Scientist: The target is a TusA-related sulfurtransferase from Marinomonas, with this sequence: MLPIDTTEYDVFIDALEDRCPMPLLKTKMALTKMSMNGRLCIVASDEGSMKDIPRYIEMSEYIMEQSQIIDGVYMFVIRKGDV

The starting minibinder has 93 residues: QKRFYFSENDEDMKEFLIEFLKLIIELIKKLKKKFPDYQEELDKYEKQAEKLLKKKIDPEDLEDQFQKVMDLFEDFLDFYDKNLAAKFFKMKQ

Backbone model:
Amino acid sequence: MLPIDTTEYDVFIDALEDRCPMPLLKTKMALTKMSMNGRLCIVASDEGSMKDIPRYIEMSEYIMEQSQIIDGVYMFVIRKGDV
Amino acid sequence: QKRFYFSENDEDMKEFLIEFLKLIIELIKKLKKKFPDYQEELDKYEKQAEKLLKKKIDPEDLEDQFQKVMDLFEDFLDFYDKNLAAKFFKMKQ
């Protein structure tokens, strides 16, 4: 739905049809496999995920670079590593 | 918070449940390092998650077990919101 240039990210996750906790699990599994300084973008629509993913990143050493909500779609950009 | 249908394969559903419990335990351990003063309370959530992780899961019980894991996760996140998130807010002010 949103025009997202997925070529900007090392991993893109389309979780728009997923329910809690699948967007969070997909984020965790992708971050585990990613190279340091890689960037993950995930989109989701589940309202539980709006809180779960930011709380997970806050508890972690990963970096939330972007957090947006547009027309019920949540977009998170997360980097694995230092700024 | 009702049941999710993940897969027709019970082994895939069991695998997801195990990975979710491991995620919960990982989060608790990170918080214990960050908030040593809350270690006793965080230990209680960790022990509950480990107990659920050790439980044998029959296919007939998968939905019930998933609900128990979701309840634990929500209880843990509610604790975080009420006790630990506010500490970050006070530090920023």

How does it sit on the target?

Colleague: The prediction cannot place it with any confidence. All the structures and outcomes we discuss are computed, and none has been tested experimentally.

Scientist: Is binding lost with Phe16Ile/Glu26Arg?

Colleague: No, predicted binding stays about where it was. These mutations trade a ring for a branched chain and reverse a charge in the binder's first helix, but its placement remains uncertain, leaving no contacts to interpret.

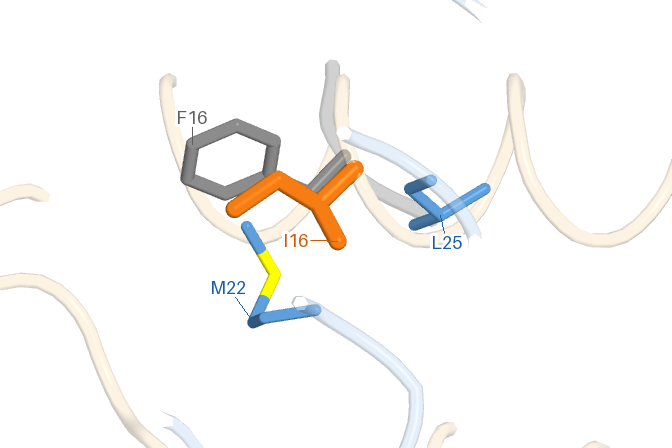
Phe16Ile with target Met22 and Leu25; in the close-ups, old side chains are gray, new ones orange and target residues blue. In every panel, a dashed line is a polar contact in that particular model; some don't hold up in repeat predictions, and the text doesn't count them.

Scientist: Does Phe66Met/Ala85Arg weaken or strengthen the association?

Colleague: It strengthens it greatly in the prediction, and this mutant becomes the parent sequence. The binder now has a defined pose. In its third helix, Met66 grazes target Pro21, while Arg85 lies against target Arg55 and Glu58, forming a salt bridge with the glutamate. That pairing may outweigh repulsion from Arg55, though neither mutation is tested alone.

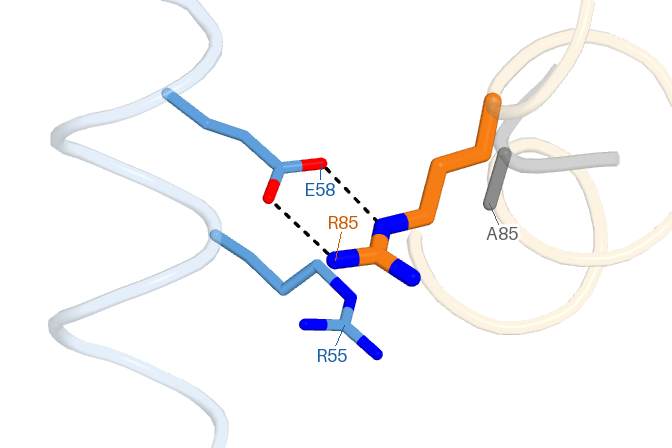
Ala85Arg with target Arg55 and Glu58.

Scientist: How does Phe4Asn compare with the new parent sequence?

Colleague: It probably matches it. Phe4, in a binder loop, only brushes target Cys20, and asparagine makes no lasting contact, so there seems little to lose.

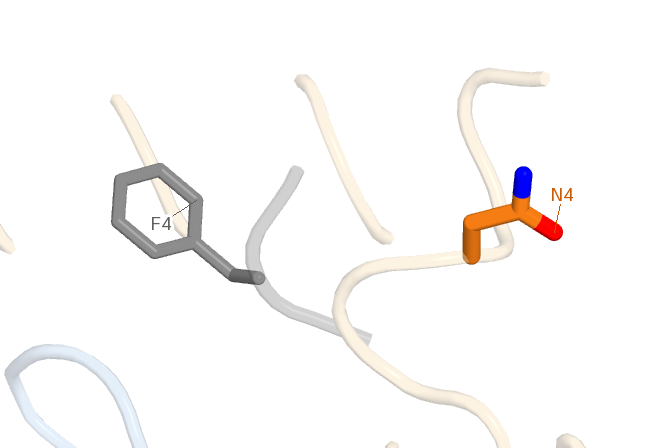
Phe4Asn, with the old binder overlaid on the new pose and no target residue close enough to draw.

Scientist: Would you expect Glu8Tyr to loosen the binder's hold?

Colleague: No, it is predicted to tighten it, and Tyr8 joins the parent sequence. The glutamate in this binder loop has no stable partner. Tyrosine hydrogen-bonds to target Asp18 and Lys26 and rests against Met22. It likely suits this mixed patch by combining a nonpolar ring with a polar hydroxyl.

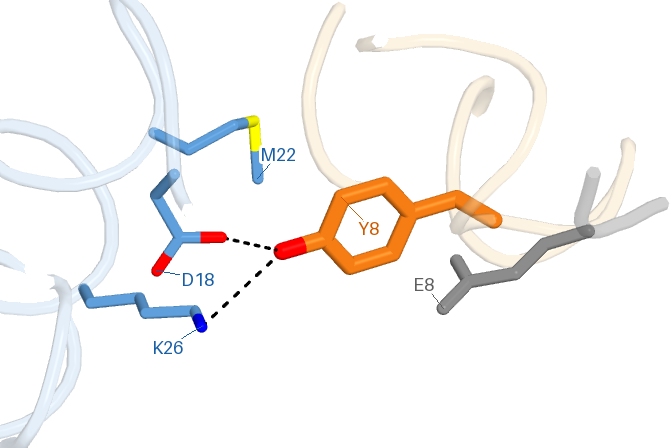
Glu8Tyr with target Asp18, Met22 and Lys26.

Scientist: Gain, loss or no change from Gln1Glu/Leu31Trp?

Colleague: No real change in predicted binding, so neither is kept. The binder's first residue loses a glancing contact with target Arg19. In the first helix, Trp31 packs against target Met59 as leucine does and adds a hydrogen bond to its backbone. Binder Lys30 also bonds to the target's Ser60 backbone. However, binder Phe88 leaves Met59 and Lys92 loses its bond to the target's Glu58 backbone, so gains and losses may cancel.

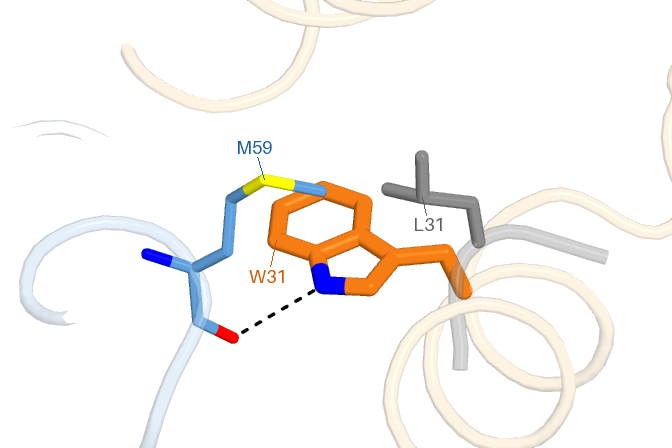
Leu31Trp with target Met59.

Scientist: What verdict would you give Phe88Tyr?

Colleague: Neutral; computed binding is flat. Either ring in the binder's third helix packs against target Met59, and the added hydroxyl finds no partner on the target. A new contact between binder Tyr5 and target Met22 brings no evident benefit.

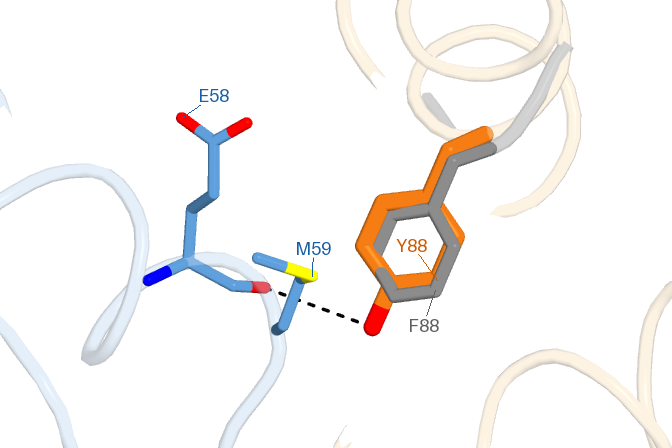
Phe88Tyr with target Glu58 and Met59.

Scientist: Is binding lost with Phe88Leu/Phe89Ile?

Colleague: No, a gain is predicted, and both mutations enter the parent sequence. Leu88 still packs against target Met59 and Ile89 against Glu58, while binder Lys92 gains a hydrogen bond to the target's Ser60 backbone. Smaller side chains may let this end of the third helix settle better, but the credit belongs to the pair.

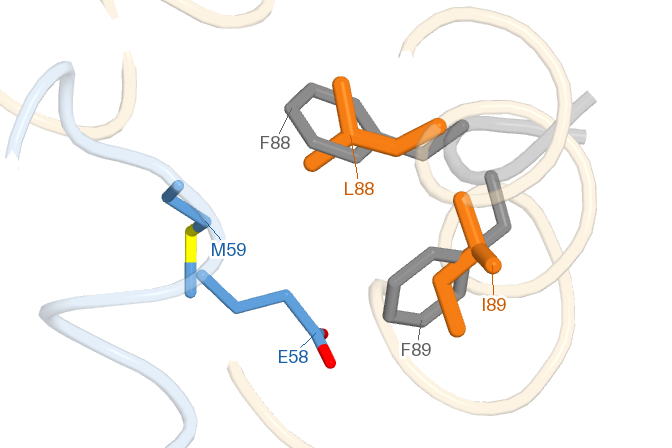
Phe88Leu/Phe89Ile with target Glu58 and Met59.

Scientist: Does Glu63Asp weaken or strengthen the association?

Colleague: Neither, in the prediction. This shortens an acidic side chain in the binder's third helix, and neither version engages the target. Binder Tyr8's hydrogen bond to target Lys26, absent from the current parent sequence's model, reappears without apparent benefit.

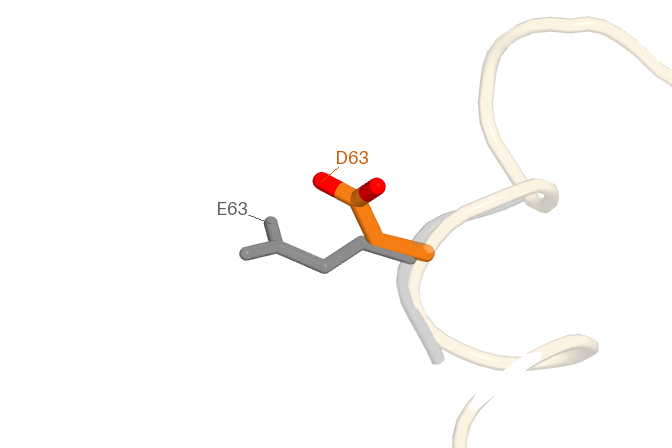
Glu63Asp, with no target residue close enough to draw.

Scientist: How does Phe4Asn/Gln48Lys measure up to the parent sequence?

Colleague: It is probably level with it. Binder Phe4 by now packs against target Arg19 and Met22, and asparagine gives that up. Position 48, in the second helix, has no stable target contact either way. Elsewhere, binder Tyr8 bonds to target Lys26, and binder Phe16 and Met66 pack against target Leu25 and Pro21, respectively, perhaps compensating.

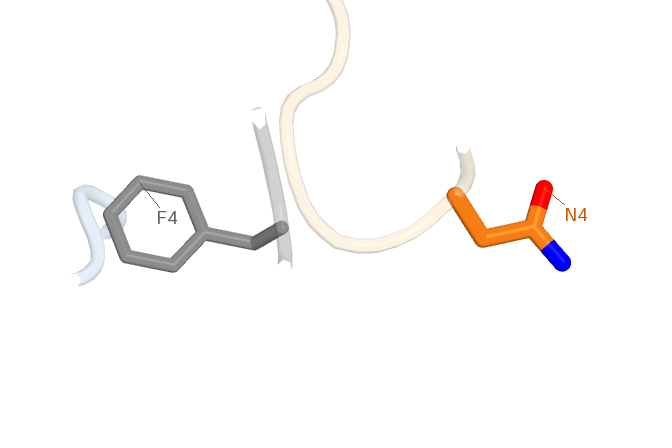
Phe4Asn, with the old binder overlaid on the new pose and no target residue close enough to draw.

Scientist: Would you expect Phe4Trp/Asp78Glu to loosen the hold?

Colleague: No, the modelled hold is about the same. Binder Trp4 keeps the contact with target Met22 and exchanges Arg19 for Pro21. In the third helix, Glu78 loses aspartate's faint touch on target Lys51, and the bond from binder Tyr8 to target Lys26 returns. With both asparagine and tryptophan tolerated, position 4 looks undemanding.

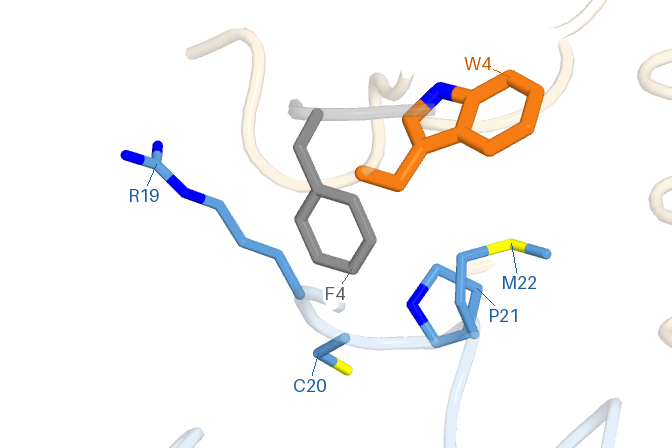
Phe4Trp, with the old binder overlaid on the new pose, beside target Arg19, Cys20, Pro21 and Met22.

Scientist: Gain, loss or no change from Lys34Ile?

Colleague: No change is predicted. Neither side chain at this position in the binder's first helix holds a contact with the target, so the added hydrophobic surface apparently goes unused.

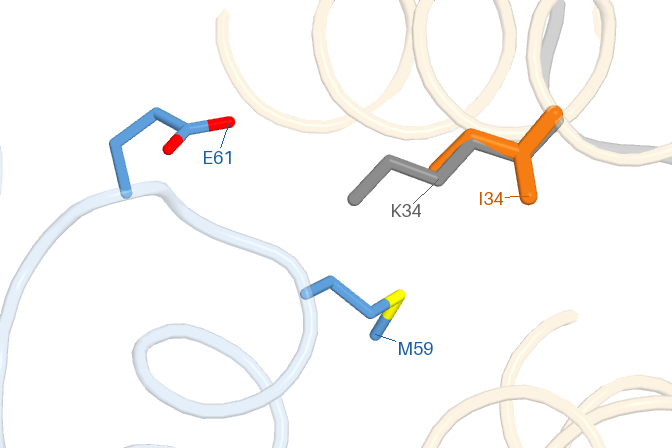
Lys34Ile with target Met59 and Glu61.

Scientist: What is your verdict on Phe16Met/Phe76Leu?

Colleague: Neutral; predicted binding hardly moves. Binder Met16 takes over the ring's packing against target Met22. In the third helix, Leu76 loses phenylalanine's contact with target Met59, possibly at little cost because several other binder residues surround that methionine.

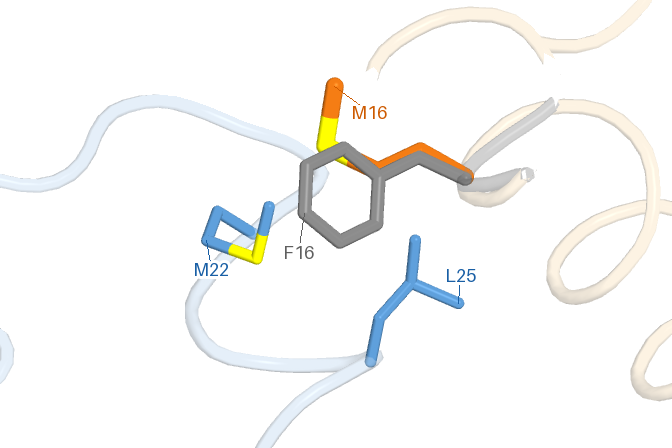
Phe16Met with target Met22 and Leu25.

Scientist: Is binding lost with Leu23Ile?

Colleague: No, it is preserved in the prediction. In the binder's first helix, isoleucine keeps leucine's packing against target Lys28 and Tyr56 and trades Leu24 for Leu25. Binder Phe16 also reaches target Leu25, and Met66 packs against target Pro21. An equally large hydrophobic side chain seems to serve equally well.

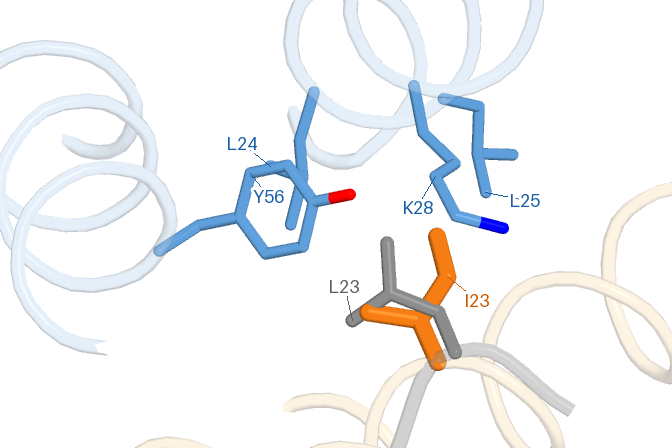
Leu23Ile with target Leu24, Leu25, Lys28 and Tyr56.

Scientist: Does Lys2His/Glu19Ala weaken or strengthen the association?

Colleague: It is predicted to do neither. Binder position 2, in a loop, stays free of the target. In the first helix, Ala19 gives up a salt bridge with target Lys28 and merely grazes Leu25, and binder Ile89 loses contact with target Glu58. The contacts don't explain why these losses cost so little.

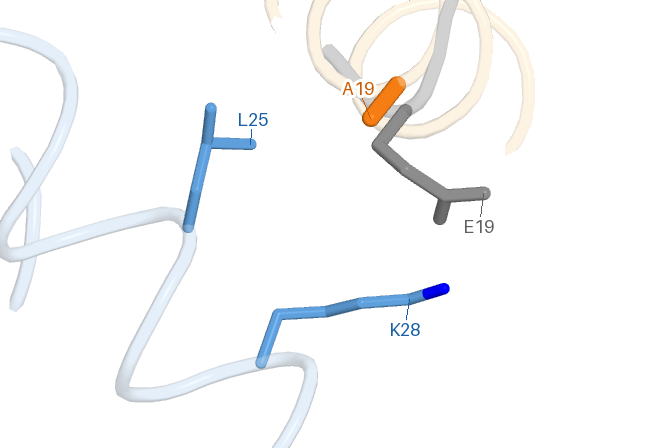
Glu19Ala with target Leu25 and Lys28.

Scientist: How does Leu23Val/Tyr80Asn compare with the parent sequence?

Colleague: It probably underperforms it, and is not kept. Binder Val23 retains target Lys28 and Tyr56 but loses Leu24. In the third helix, Tyr80 packs against target Arg55, Glu58 and Met59 and hydrogen-bonds to Glu58, whereas asparagine keeps only the Met59 contact. Binder Arg85 also stops packing against Glu58.

There are additions: binder Met66 packs against target Pro21, and binder Lys92 meets target Glu58 and bonds to the Ile57 backbone. These apparently cannot make up for the smaller side chains, and either mutation could be responsible.

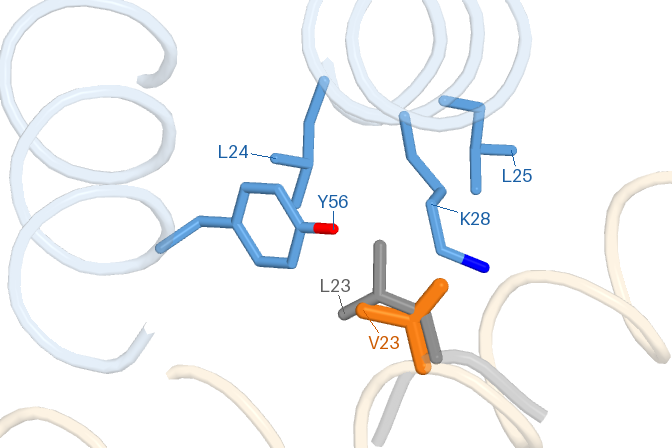
Leu23Val with target Leu24, Leu25, Lys28 and Tyr56.

Scientist: Would you expect Phe20Val/Tyr80His to loosen the hold?

Colleague: Yes, it loosens sharply in the prediction, and the binder can no longer be placed reliably. In the parent sequence, Phe20 in the first helix covers target Pro21 and Leu25, while Tyr80 spans target Arg55, Glu58 and Met59. Shrinking both may remove support from separate parts of the interface at once. Both mutants that replace Tyr80 fare worse, which suggests it matters, though each carries another mutation.

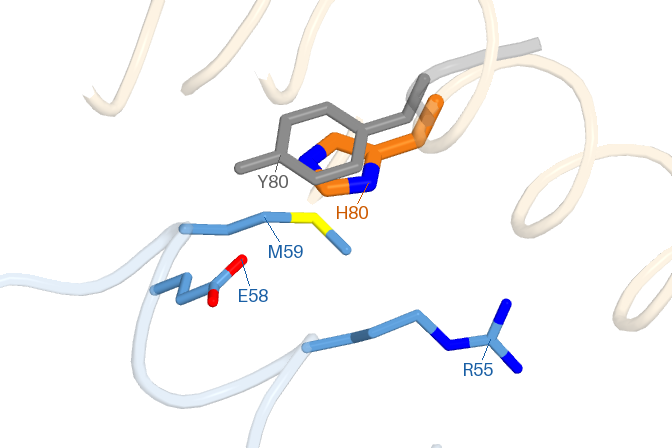
Tyr80His with target Arg55, Glu58 and Met59.

Scientist: Gain, loss or no change from Lys2His alone?

Colleague: No change in computed binding. Neither residue in this binder loop stays in contact with the target. Binder Tyr8 again bonds to target Lys26, an interaction that seems to come and go with little consequence.

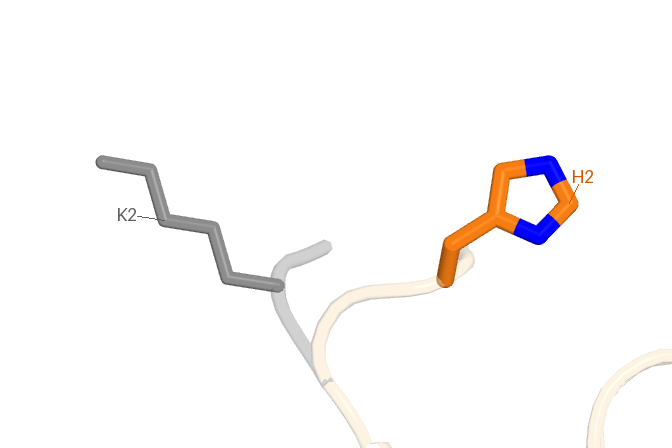
Lys2His, with the old binder overlaid on the new pose and no target residue close enough to draw.

Scientist: And your verdict on Lys2Gln?

Colleague: Neutral; predicted binding is flat. Unlike lysine, binder Gln2 just reaches target Arg19, presumably too lightly to matter.

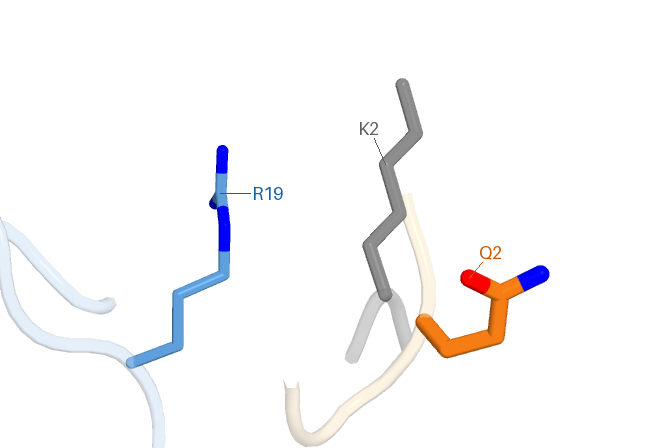
Lys2Gln with target Arg19.

Scientist: Is binding lost with Phe16Trp?

Colleague: No, it is predicted to hold steady. The binder's larger ring keeps target Met22 and adds Leu25. Binder Asp81 gains packing against target Arg55, while Ile89 loses target Glu58. Position 16 seems to accept various hydrophobic side chains without rewarding extra size.

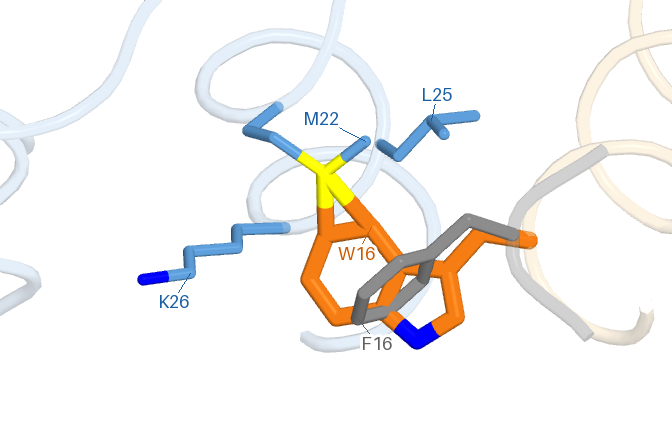
Phe16Trp with target Met22, Leu25 and Lys26.

Scientist: Which design comes out best overall?

Colleague: The one carrying Glu8Tyr/Phe66Met/Ala85Arg/Phe88Leu/Phe89Ile. Its predicted binding is far better than the starting design's, and its interface is confidently modelled.

Its sequence is: QKRFYFSYNDEDMKEFLIEFLKLIIELIKKLKKKFPDYQEELDKYEKQAEKLLKKKIDPEDLEDQMQKVMDLFEDFLDFYDKNLRAKLIKMKQ

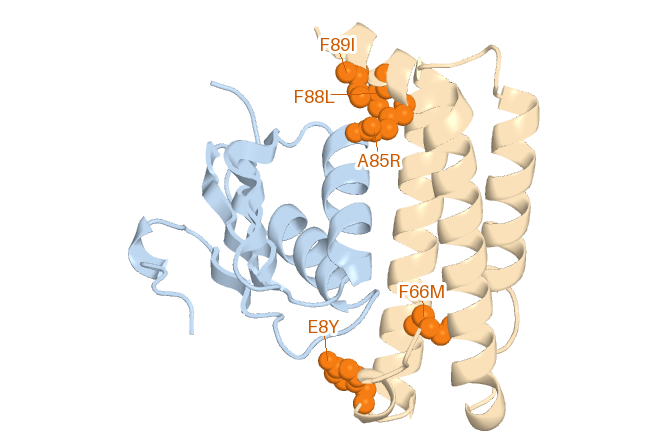
The final complex, with the target pale blue, the binder pale orange and side chains that differ from the start as orange spheres.

Scientist: So what does this target want from a binder?

Colleague: The predictions favor hydrophobic cover for the target's Cys20 to Leu25 stretch, supplied by binder Phe16, Phe20, Leu23, Met70 and Phe73. Beside it, they favor tyrosine at binder position 8, which can both pack against target Met22 and hydrogen-bond to Asp18.

Around target Tyr56 and Met59, they favor more nonpolar packing, from binder Leu23, Leu27, Leu31 and Tyr80, with aliphatic residues at 88 and 89 preferred over a pair of phenylalanines. Nearby target charges have complementary partners: binder Asp81 pairs with Lys51 and Arg55, and binder Arg85, introduced together with Met66, pairs with Glu58. Binder Tyr80 also hydrogen-bonds to Glu58, and Lys92 to the target backbone at Glu58 and Ser60.

The main thing to avoid is shrinking binder Tyr80 together with Phe20 or Leu23. Extra bulk at binder positions 4, 16 and 31 brings no predicted gain in these mutants, nor do changes at positions such as 2, 34, 48 and 63, which make little or no contact with the target.